An arginine on a surface loop is the most distinctive residue of this site on acylphosphatase from Ustilaginomycotina, where an antibody Fv spans that loop and two helices. All structures here are computed, and every effect on binding is a judgement drawn from a prediction of the interface, not a measurement.

Target sequence: MSSYLYFRVTGLVQGVLFRKSTLQQAHDLQLRGWVRNEPDGSVCGEAAGPTEHVQRLRDYLHIGPREARVDNVDVMFIKHHDISTSTLPIPFEIRS

Starting Fv: VH: QITLKESGPTLVKPTQTLTLTCTVSGFSSEYDLDHWIRQPPGKALEWLGVILSNGFKLYNAAFMSRLTITKDNSKNQVVLTMNNMDPVDTATYYCARWRKRSPESHYWGQGTLVTVSS VL: DIQMTQSPSSLSASVGDRVTITCKASQDVYYFLAWYQQKPGKAPKLLIYDASKRATGVPDRFSGSGYGTDFTFTISSLQPEDIATYFCQQDAYYPITFGQGTKLEIK

Co-folded model of the target and the binder:
């Protein structure tokens, strides 16, 4: 069973290896998607794959890497996502 | 100054549930990361999971199906529950408080040896 | 998961010797690498954090270096009280992972 996640992370989340740590987590979880720094200081992205693995990425985002301060994580989580029609990047990537 | 002490049973039978409590003395921070870490005899430390003061938690995937970590901020207690114990789970169990953005702040409990045998 | 491979697994040296222990990460952990000392029956004690910084109260004979995947821990002049197991730990990524340890003995 596959799920989809959109996320927006706010706090002290840029310049603290957030994108690189998210990339590593997503690769370990075999998720497709992307992560990007936003001009407003947030970190945003999308992920899709096995529901359990998407849930673990979501849980990680609330904690973040050691130097981050995560104030909030806004999510859109969709169960029963049809992965066969997904256009999200494989492998998971950092976008500029 | 922060001190941590693990408490709970030292002997558990296979299939039983282990519950350990970590009591933390000293002041708390919103940046506290409360970890459970174990060490099988003669082997490397294994990270089990972490809980933040706001209740968000992350578990090691190898244990997440039988692991629960909870925190009571008013009592400054962190509780580990691990279901379906097996002799391979015999280890010294540590709680530790680390802090985000404070890399030297690594406070460890003394550890408690939990033996799982018939 | 990031695997931390430590060598040697055990080591015997004399008082006054220079001791070197290495730790290799399976992926880039930048400088997020710590070294611990653990004596039998005791909790780990942090010696080095962020690859090269000594924790408060740690004697200057203990040092660390490295960045990325290859890290070195050194005791410049071994003392009798340094008998312990030493291990590395990364906290760049979850799950937190530890080296298997190096048991240090005095001849």
């Amino acid at each position: 069973m596959s799920s989809y996640l959109y996320f927006r992370v706010t706090g002290l989340v840029q310049g603290v290896l957030f994108r690189k740590s998210t990339l590593q987590q997503a690769h370990d979880l075999q998720l497709r998607g992307w992560v990007r720094n936003e001009p407003d200081g947030s970190v945003c992205g999308e992920a899709a794959g096995p529901t359990e693995h998407v849930q673990r990425l979501r849980d990680y985002l609330h904690i973040g890497p050691r130097e981050a301060r995560v104030d909030n994580v806004d999510v859109m989580f969709i169960k029963h996502h049809d992965i066969s029609t997904s256009t999200l990047p494989i492998p998971f990537e950092i976008r500029s | 100054q922060i001190t941590l002490k693990e408490s709970g049973p030292t002997l558990v039978k296979p299939t039983q549930t282990l519950t350990l409590t970590c009591t933390v003395s000293g002041f708390s921070s919103e940046y506290d990361l409360d970890h459970w870490i174990r060490q099988p005899p003669g082997k490397a430390l294994e990270w089990l999971g972490v809980i933040l003061s706001n209740g968000f938690k992350l578990y090691n995937a190898a244990f997440m199906s039988r692991l629960t970590i909870t925190k009571d901020n008013s009592k400054n207690q962190v509780v580990l529950t691990m279901n379906n114990m097996d002799p391979v789970d015999t280890a010294t169990y540590y709680c530790a408080r680390w802090r985000k953005r404070s890399p030297e702040s690594h406070y460890w409990g003394q550890g408690t040896l939990v033996t799982v045998s018939s | 998961d990031i695997q931390m491979t430590q060598s040697p697994s055990s080591l015997s040296a004399s008082v006054g010797d220079r001791v070197t222990i290495t730790c290799k990460a399976s992926q880039d952990v930048y400088y997020f690498l710590a070294w611990y000392q653990q004596k039998p029956g005791k909790a780990p004690k942090l010696l080095i954090y962020d690859a090269s910084k000594r924790a408060t109260g740690v004697p200057d004979r203990f040092s660390g270096s490295g960045y990325g995947t290859d890290f070195t821990f050194t005791i410049s002049s071994l003392q009798p009280e340094d008998i312990a197991t030493y291990f590395c730990q990364q906290d760049a990524y979850y799950p937190i992972t530890f080296g298997q340890g190096t048991k240090l003995e005095i001849k």

Numbering runs sequentially along each chain and follows no antibody scheme. At the start, the loop arginine, target Arg66, forms salt bridges with light-chain Asp50 and Asp91, while heavy-chain Lys100 and Arg101 hydrogen-bond to the loop's backbone. CDR-H2 covers the target helix around Tyr60, and CDR-L1 and CDR-L3 meet the target helix around Gln24. This design is the first lead, and each mutant is built on and compared with the current lead.

## Mutant 1: CDR-H3

With heavy-chain Arg101Asp, predicted affinity decreases. The arginine lies against target Glu67 and bonds to the backbone of Arg66 and Glu67, whereas the aspartate holds no steady contact. Neighbouring heavy-chain Lys100 also loses its bond to target Ala68. A short, acidic side chain probably suits the surroundings of target Glu67 poorly.

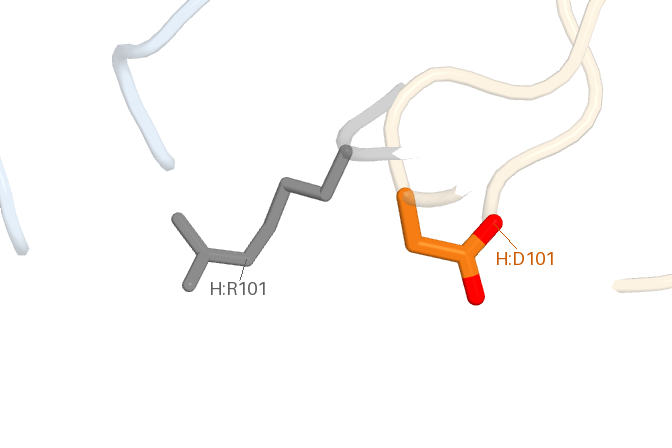
Heavy-chain Arg101Asp with the old binder overlaid on the new pose, the old side chain gray and the new orange; target residues, blue elsewhere, are too distant to draw. Throughout, dashed lines are the polar contacts of just the one model drawn; the description keeps to bonds found in a majority of the models.

## Mutant 2: CDR-H3, L1 and L3

Heavy-chain Arg101Glu with light-chain Tyr30Ile/Tyr93Asn makes predicted affinity fall sharply. The glutamate loses the arginine's bonds to the target loop. The isoleucine still meets target Leu17 and Lys20, and the asparagine trades contact with target Ser21 and Gln24 for a hydrogen bond to Gln25. An acid at heavy-chain 101 is again suspect, but its share cannot be separated.

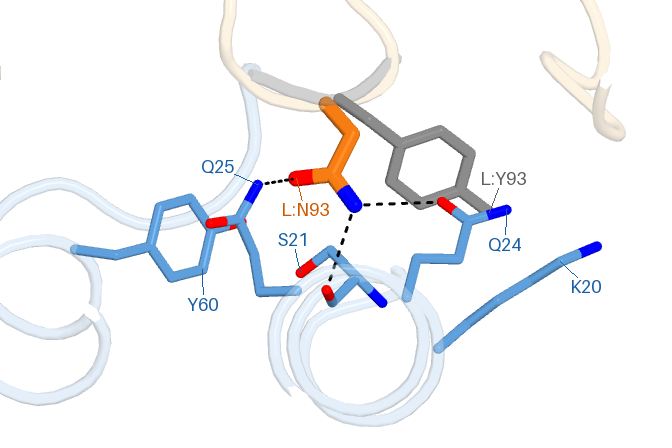
Light-chain Tyr93Asn with target Lys20, Ser21, Gln24, Gln25 and Tyr60.

## Mutant 3: CDR-H2

Heavy-chain Phe56Leu is predicted to diminish binding. Both side chains rest on target His62, so the contacts alone do not explain the loss. A flat aromatic ring may fit the histidine better than a branched chain does.

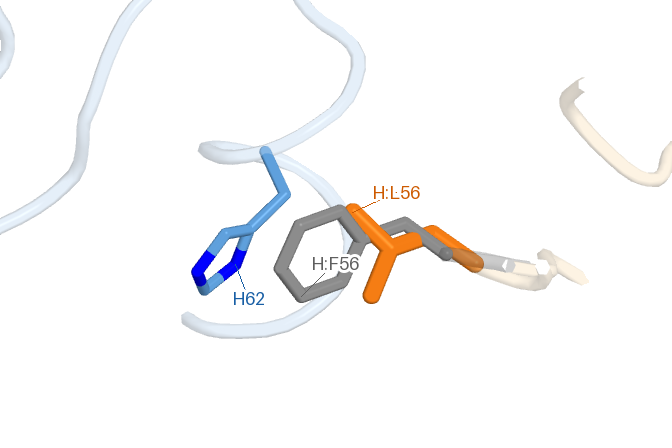
Heavy-chain Phe56Leu beside target His62.

## Mutant 4: CDR-H3

Heavy-chain Lys100Arg is predicted to be harmful. The lysine hydrogen-bonds to the backbone of target Ile63, Gly64, Pro65 and Ala68, and the arginine keeps only the bonds to Ile63 and Ala68. Since the charge is unchanged, shape is the likely cause: a compact ammonium group can sit among converging carbonyls that a broad, planar guanidinium cannot all reach.

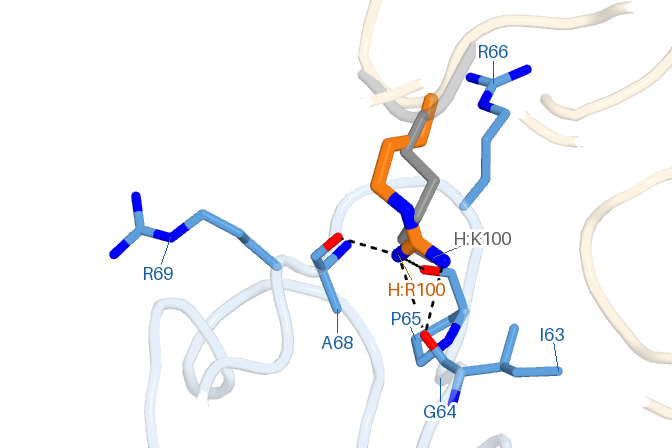
Heavy-chain Lys100Arg with target Ile63, Gly64, Pro65 and Ala68.

## Mutant 5: CDR-L3

Predicted affinity falls steeply with light-chain Asp91Tyr. The tyrosine lies against target Arg66, but the aspartate's salt bridge is gone. A bulky neutral ring appears to be a poor substitute for that charge pairing.

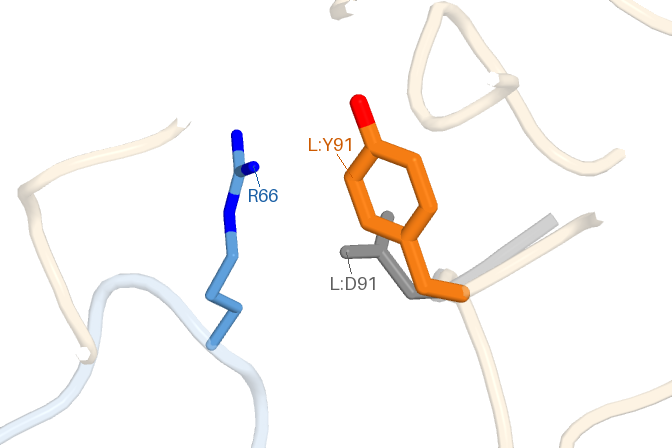
Light-chain Asp91Tyr beside target Arg66.

## Mutant 6: CDR-L1

Light-chain Tyr30Gln is predicted to be harmless, though it brings no gain and is not kept. The glutamine retains contact with target Leu17 and gives up Lys20, suggesting that the ring's contact with that lysine adds little.

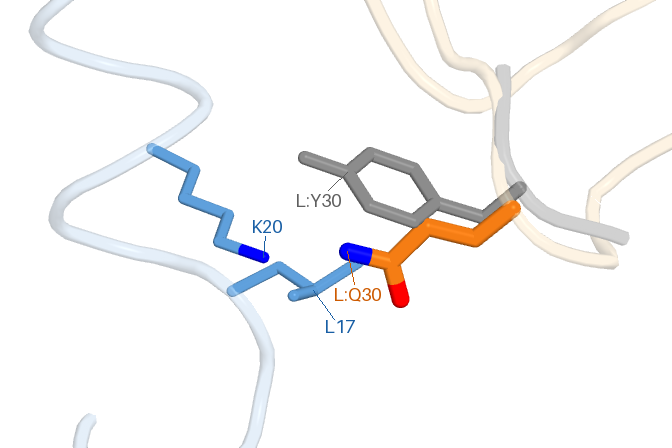
Light-chain Tyr30Gln with target Leu17 and Lys20.

## Mutant 7: CDR-H1

Heavy-chain Tyr31Ala leaves predicted affinity about level, and the current lead stays. The tyrosine leans on target Arg69, while the alanine has no lasting partner. That contact therefore looks dispensable.

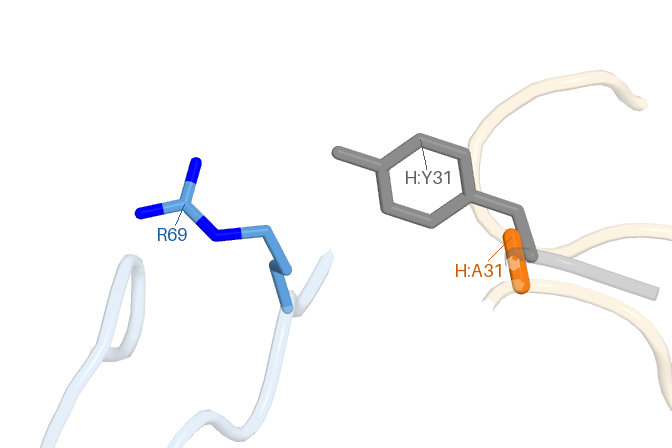
Heavy-chain Tyr31Ala near target Arg69.

## Mutant 8: CDR-L3

Light-chain Asp91Ser decreases predicted affinity. The serine only grazes target Arg66 and cannot form a salt bridge. A small and a large neutral residue have now both lost ground here, which points to the missing charge as a shared cause.

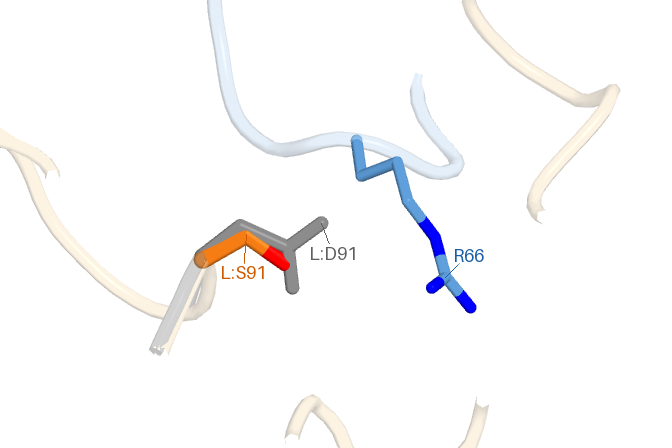
Light-chain Asp91Ser beside target Arg66.

## Mutant 9: CDR-H2, H3 and L3

Heavy-chain Phe56Gln/Lys100Tyr with light-chain Asp91Trp is predicted to diminish binding. The glutamine stays on target His62. The tyrosine touches target Arg66 and Ala68 but keeps only the backbone bond to Ile63, and the tryptophan replaces the salt bridge to target Arg66 with simple packing. Each position has proved sensitive alone, so any of them may contribute.

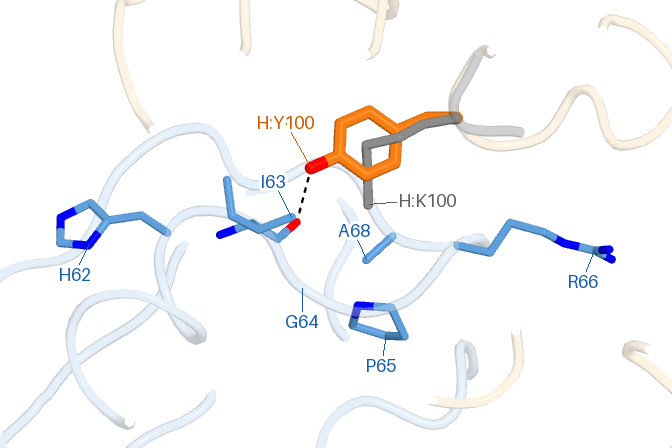
Heavy-chain Lys100Tyr with target His62 through Arg66 and Ala68.

## Mutant 10: CDR-H2

With heavy-chain Asn54Lys, predicted affinity rises, and this mutant becomes the current lead. The asparagine has no steady partner, while the lysine just reaches target Asp71. Attraction between opposite charges is plausible, although no salt bridge is modelled. Contacts also shift elsewhere: heavy-chain Phe56 replaces heavy-chain Leu52 against target Ile63, and light-chain Tyr93 gains target Leu17.

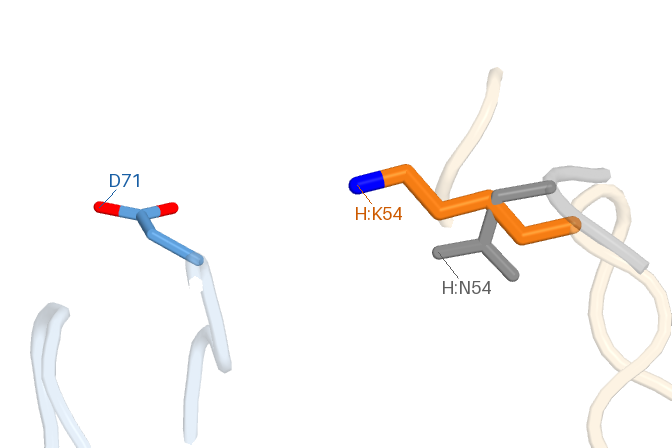
Heavy-chain Asn54Lys near target Asp71.

## Mutant 11: CDR-H1, H2 and L1

Heavy-chain Tyr31Gly/Leu58Phe with light-chain Phe32Leu is predicted to boost binding, and all three mutations are carried forward. At heavy-chain 58, the leucine touches target Tyr60 and Ile63, whereas the phenylalanine spreads across Gln25, Arg56, Asp59 and Tyr60. The glycine gives up target Arg69, and the new light-chain leucine only brushes target Leu17 and Arg66. Broader coverage by the phenylalanine ring is a reasonable explanation, but this mutant does not isolate it.

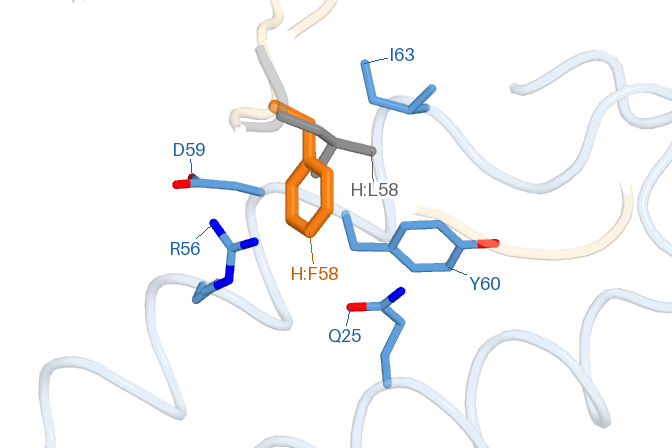
Heavy-chain Leu58Phe with target Gln25, Arg56, Asp59, Tyr60 and Ile63.

## Mutant 12: CDR-L3

Light-chain Ala92Leu increases predicted affinity and joins the current lead. The alanine hardly reaches target Ser21, while the leucine settles against it, probably filling spare room. Light-chain Tyr31 and Leu32 also close onto target Leu17. Light-chain Asp91 loses its salt bridge to target Arg66, so in this setting the added packing apparently outweighs that bond.

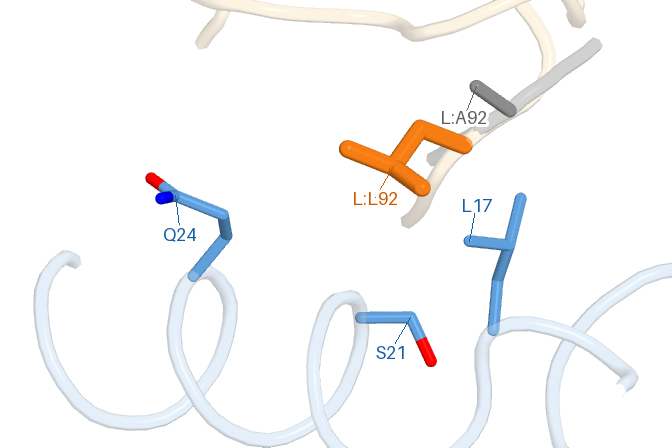
Light-chain Ala92Leu with target Leu17, Ser21 and Gln24.

## Mutant 13: CDR-H2, H3 and L1

Heavy-chain Tyr59Phe/Arg101His with light-chain Leu32Arg is predicted to be very harmful. The phenylalanine preserves a backbone hydrogen bond to target Arg56. The histidine holds target Glu67 but loses the main-chain pairing with Arg66. The new arginine forms a salt bridge with target Glu67, yet also brings positive charge close to target Arg66, which loses its bridge to light-chain Asp50. Repulsion and the altered backbone bonding may both contribute.

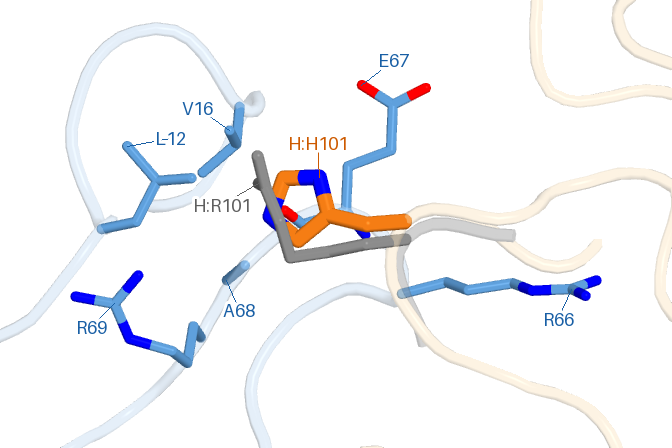
Heavy-chain Arg101His with target Leu12, Val16 and Arg66 through Arg69.

## Mutant 14: CDR-H2 and L3

Heavy-chain Phe58Leu with light-chain Tyr93Val/Tyr94Ser greatly decreases predicted affinity. The leucine withdraws from target Arg56 and Asp59 and picks up Ile63. The valine loses target Asp28, including a hydrogen bond, and the serine keeps the backbone bond to target Gln25 but loses Ile63. Removing these rings together probably leaves both helices less well covered.

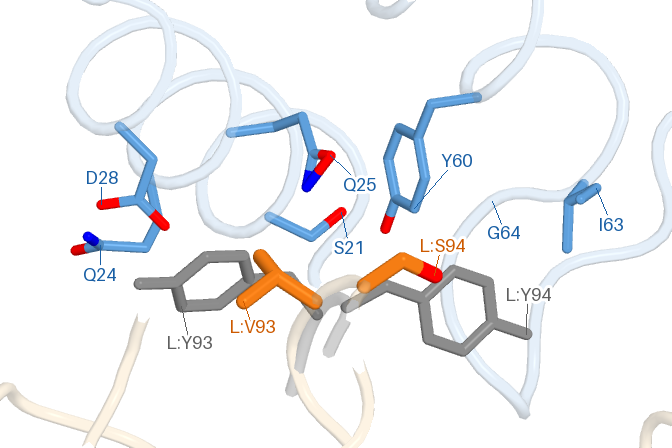
Light-chain Tyr93Val/Tyr94Ser with target Ser21, Gln24, Gln25, Asp28, Tyr60 and Ile63.

## Mutant 15: CDR-H1, H3 and L1

For heavy-chain Leu33Met/Arg101Gln with light-chain Tyr30Ile, predicted affinity falls. Each new residue reproduces its predecessor's contacts, including the glutamine's bonds to the backbone of target Arg66 and Glu67. Elsewhere, light-chain Asp91 regains its salt bridge while some contacts with target Gln25, Asp28 and Ile63 lapse. The contacts give no clear explanation, though losing positive charge beside target Glu67 may matter.

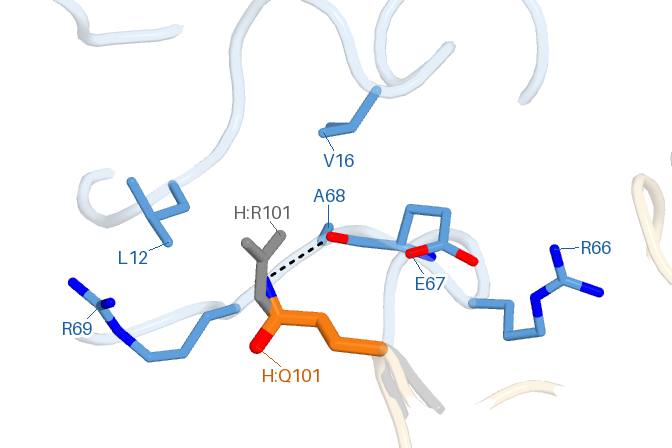
Heavy-chain Arg101Gln with target Leu12, Val16 and Arg66 through Arg69.

## Mutant 16: CDR-H3 and L1

Heavy-chain Arg101Thr with light-chain Gln27Asp/Tyr30Asp is predicted to diminish binding severely. The threonine only skims target Arg66 and Glu67, without the arginine's hydrogen bonds. Light-chain Asp27 stays peripheral, and light-chain Asp30 gains a salt bridge to target Lys20. That gain seems too small to offset the loosened loop, where light-chain Asp50 now also sits near the like charge of target Glu67.

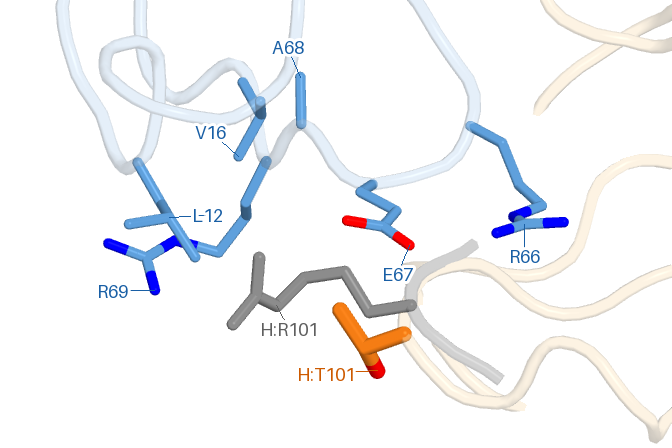
Heavy-chain Arg101Thr with target Leu12, Val16 and Arg66 through Arg69.

## Mutant 17: CDR-H2, L2 and L3

With heavy-chain Phe58Leu and light-chain Asp50Gly/Tyr94Phe, predicted affinity decreases sharply. The glycine removes a salt bridge to target Arg66, and the leucine trades target Arg56 for Ile63. The light-chain phenylalanine keeps the tyrosine's contacts, which makes the other two mutations likelier causes, though neither is tested alone.

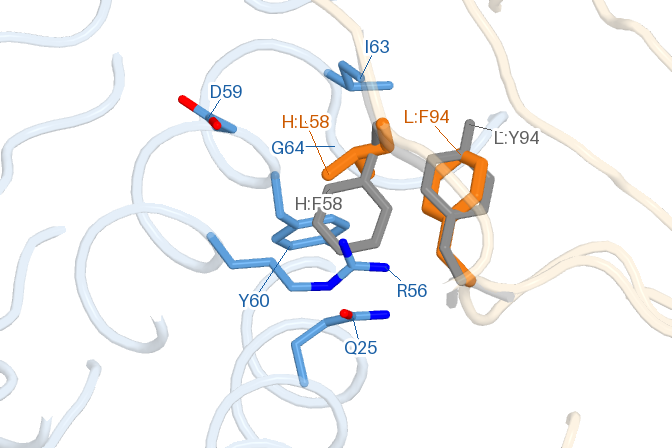
Heavy-chain Phe58Leu and light-chain Tyr94Phe with target Gln25, Arg56, Asp59, Tyr60 and Ile63.

## Mutant 18: CDR-H2

Heavy-chain Lys57His leaves predicted affinity essentially unchanged and is not adopted. Either side chain makes only glancing contact with target Asp59 and Ile63, as expected of a position at the rim of the interface.

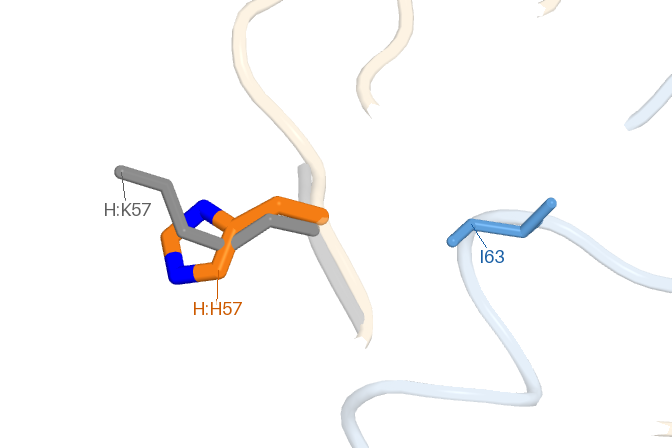
Heavy-chain Lys57His near target Ile63.

## The resulting design

The best design overall is mutant 12, which carries heavy-chain Tyr31Gly/Asn54Lys/Leu58Phe and light-chain Phe32Leu/Ala92Leu. Its predicted binding is far better than that of the starting Fv, and its interface is modelled with confidence.

Final Fv: VH: QITLKESGPTLVKPTQTLTLTCTVSGFSSEGDLDHWIRQPPGKALEWLGVILSKGFKFYNAAFMSRLTITKDNSKNQVVLTMNNMDPVDTATYYCARWRKRSPESHYWGQGTLVTVSS VL: DIQMTQSPSSLSASVGDRVTITCKASQDVYYLLAWYQQKPGKAPKLLIYDASKRATGVPDRFSGSGYGTDFTFTISSLQPEDIATYFCQQDLYYPITFGQGTKLEIK

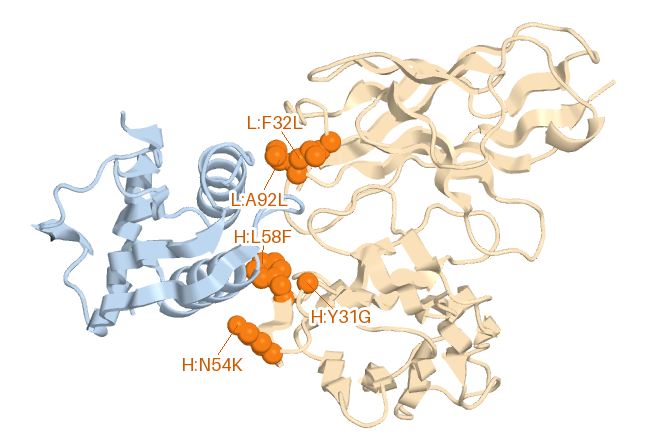
The whole final complex, with the target pale blue, the binder pale orange and side chains that differ from the start as orange spheres.

## What this target wants

At the target loop around Arg66, the predictions favor lysine at heavy-chain 100 and arginine at heavy-chain 101, both bonding to the target backbone. They also favor aspartates at light-chain 50 and 91 beside target Arg66, although only the former keeps its salt bridge in the final design.

Along the helices, they favor broad packing: phenylalanine at heavy-chain 56 against target His62, and leucine at light-chain 92 against target Ser21. Aromatic rings at heavy-chain 58 and light-chain 93 and 94 also appear useful, on evidence from combined mutations only. Lysine at heavy-chain 54, near target Asp71, is predicted to be helpful, while heavy-chain 31 and 57 and light-chain 30 tolerate the single mutations tried.

The predictions argue against replacing either of heavy-chain Lys100 and Arg101, even where the substitute keeps the charge or the contacts. They also disfavor removing the acids around target Arg66 and, less certainly, adding positive charge beside it or stripping the aromatic cover from the helices.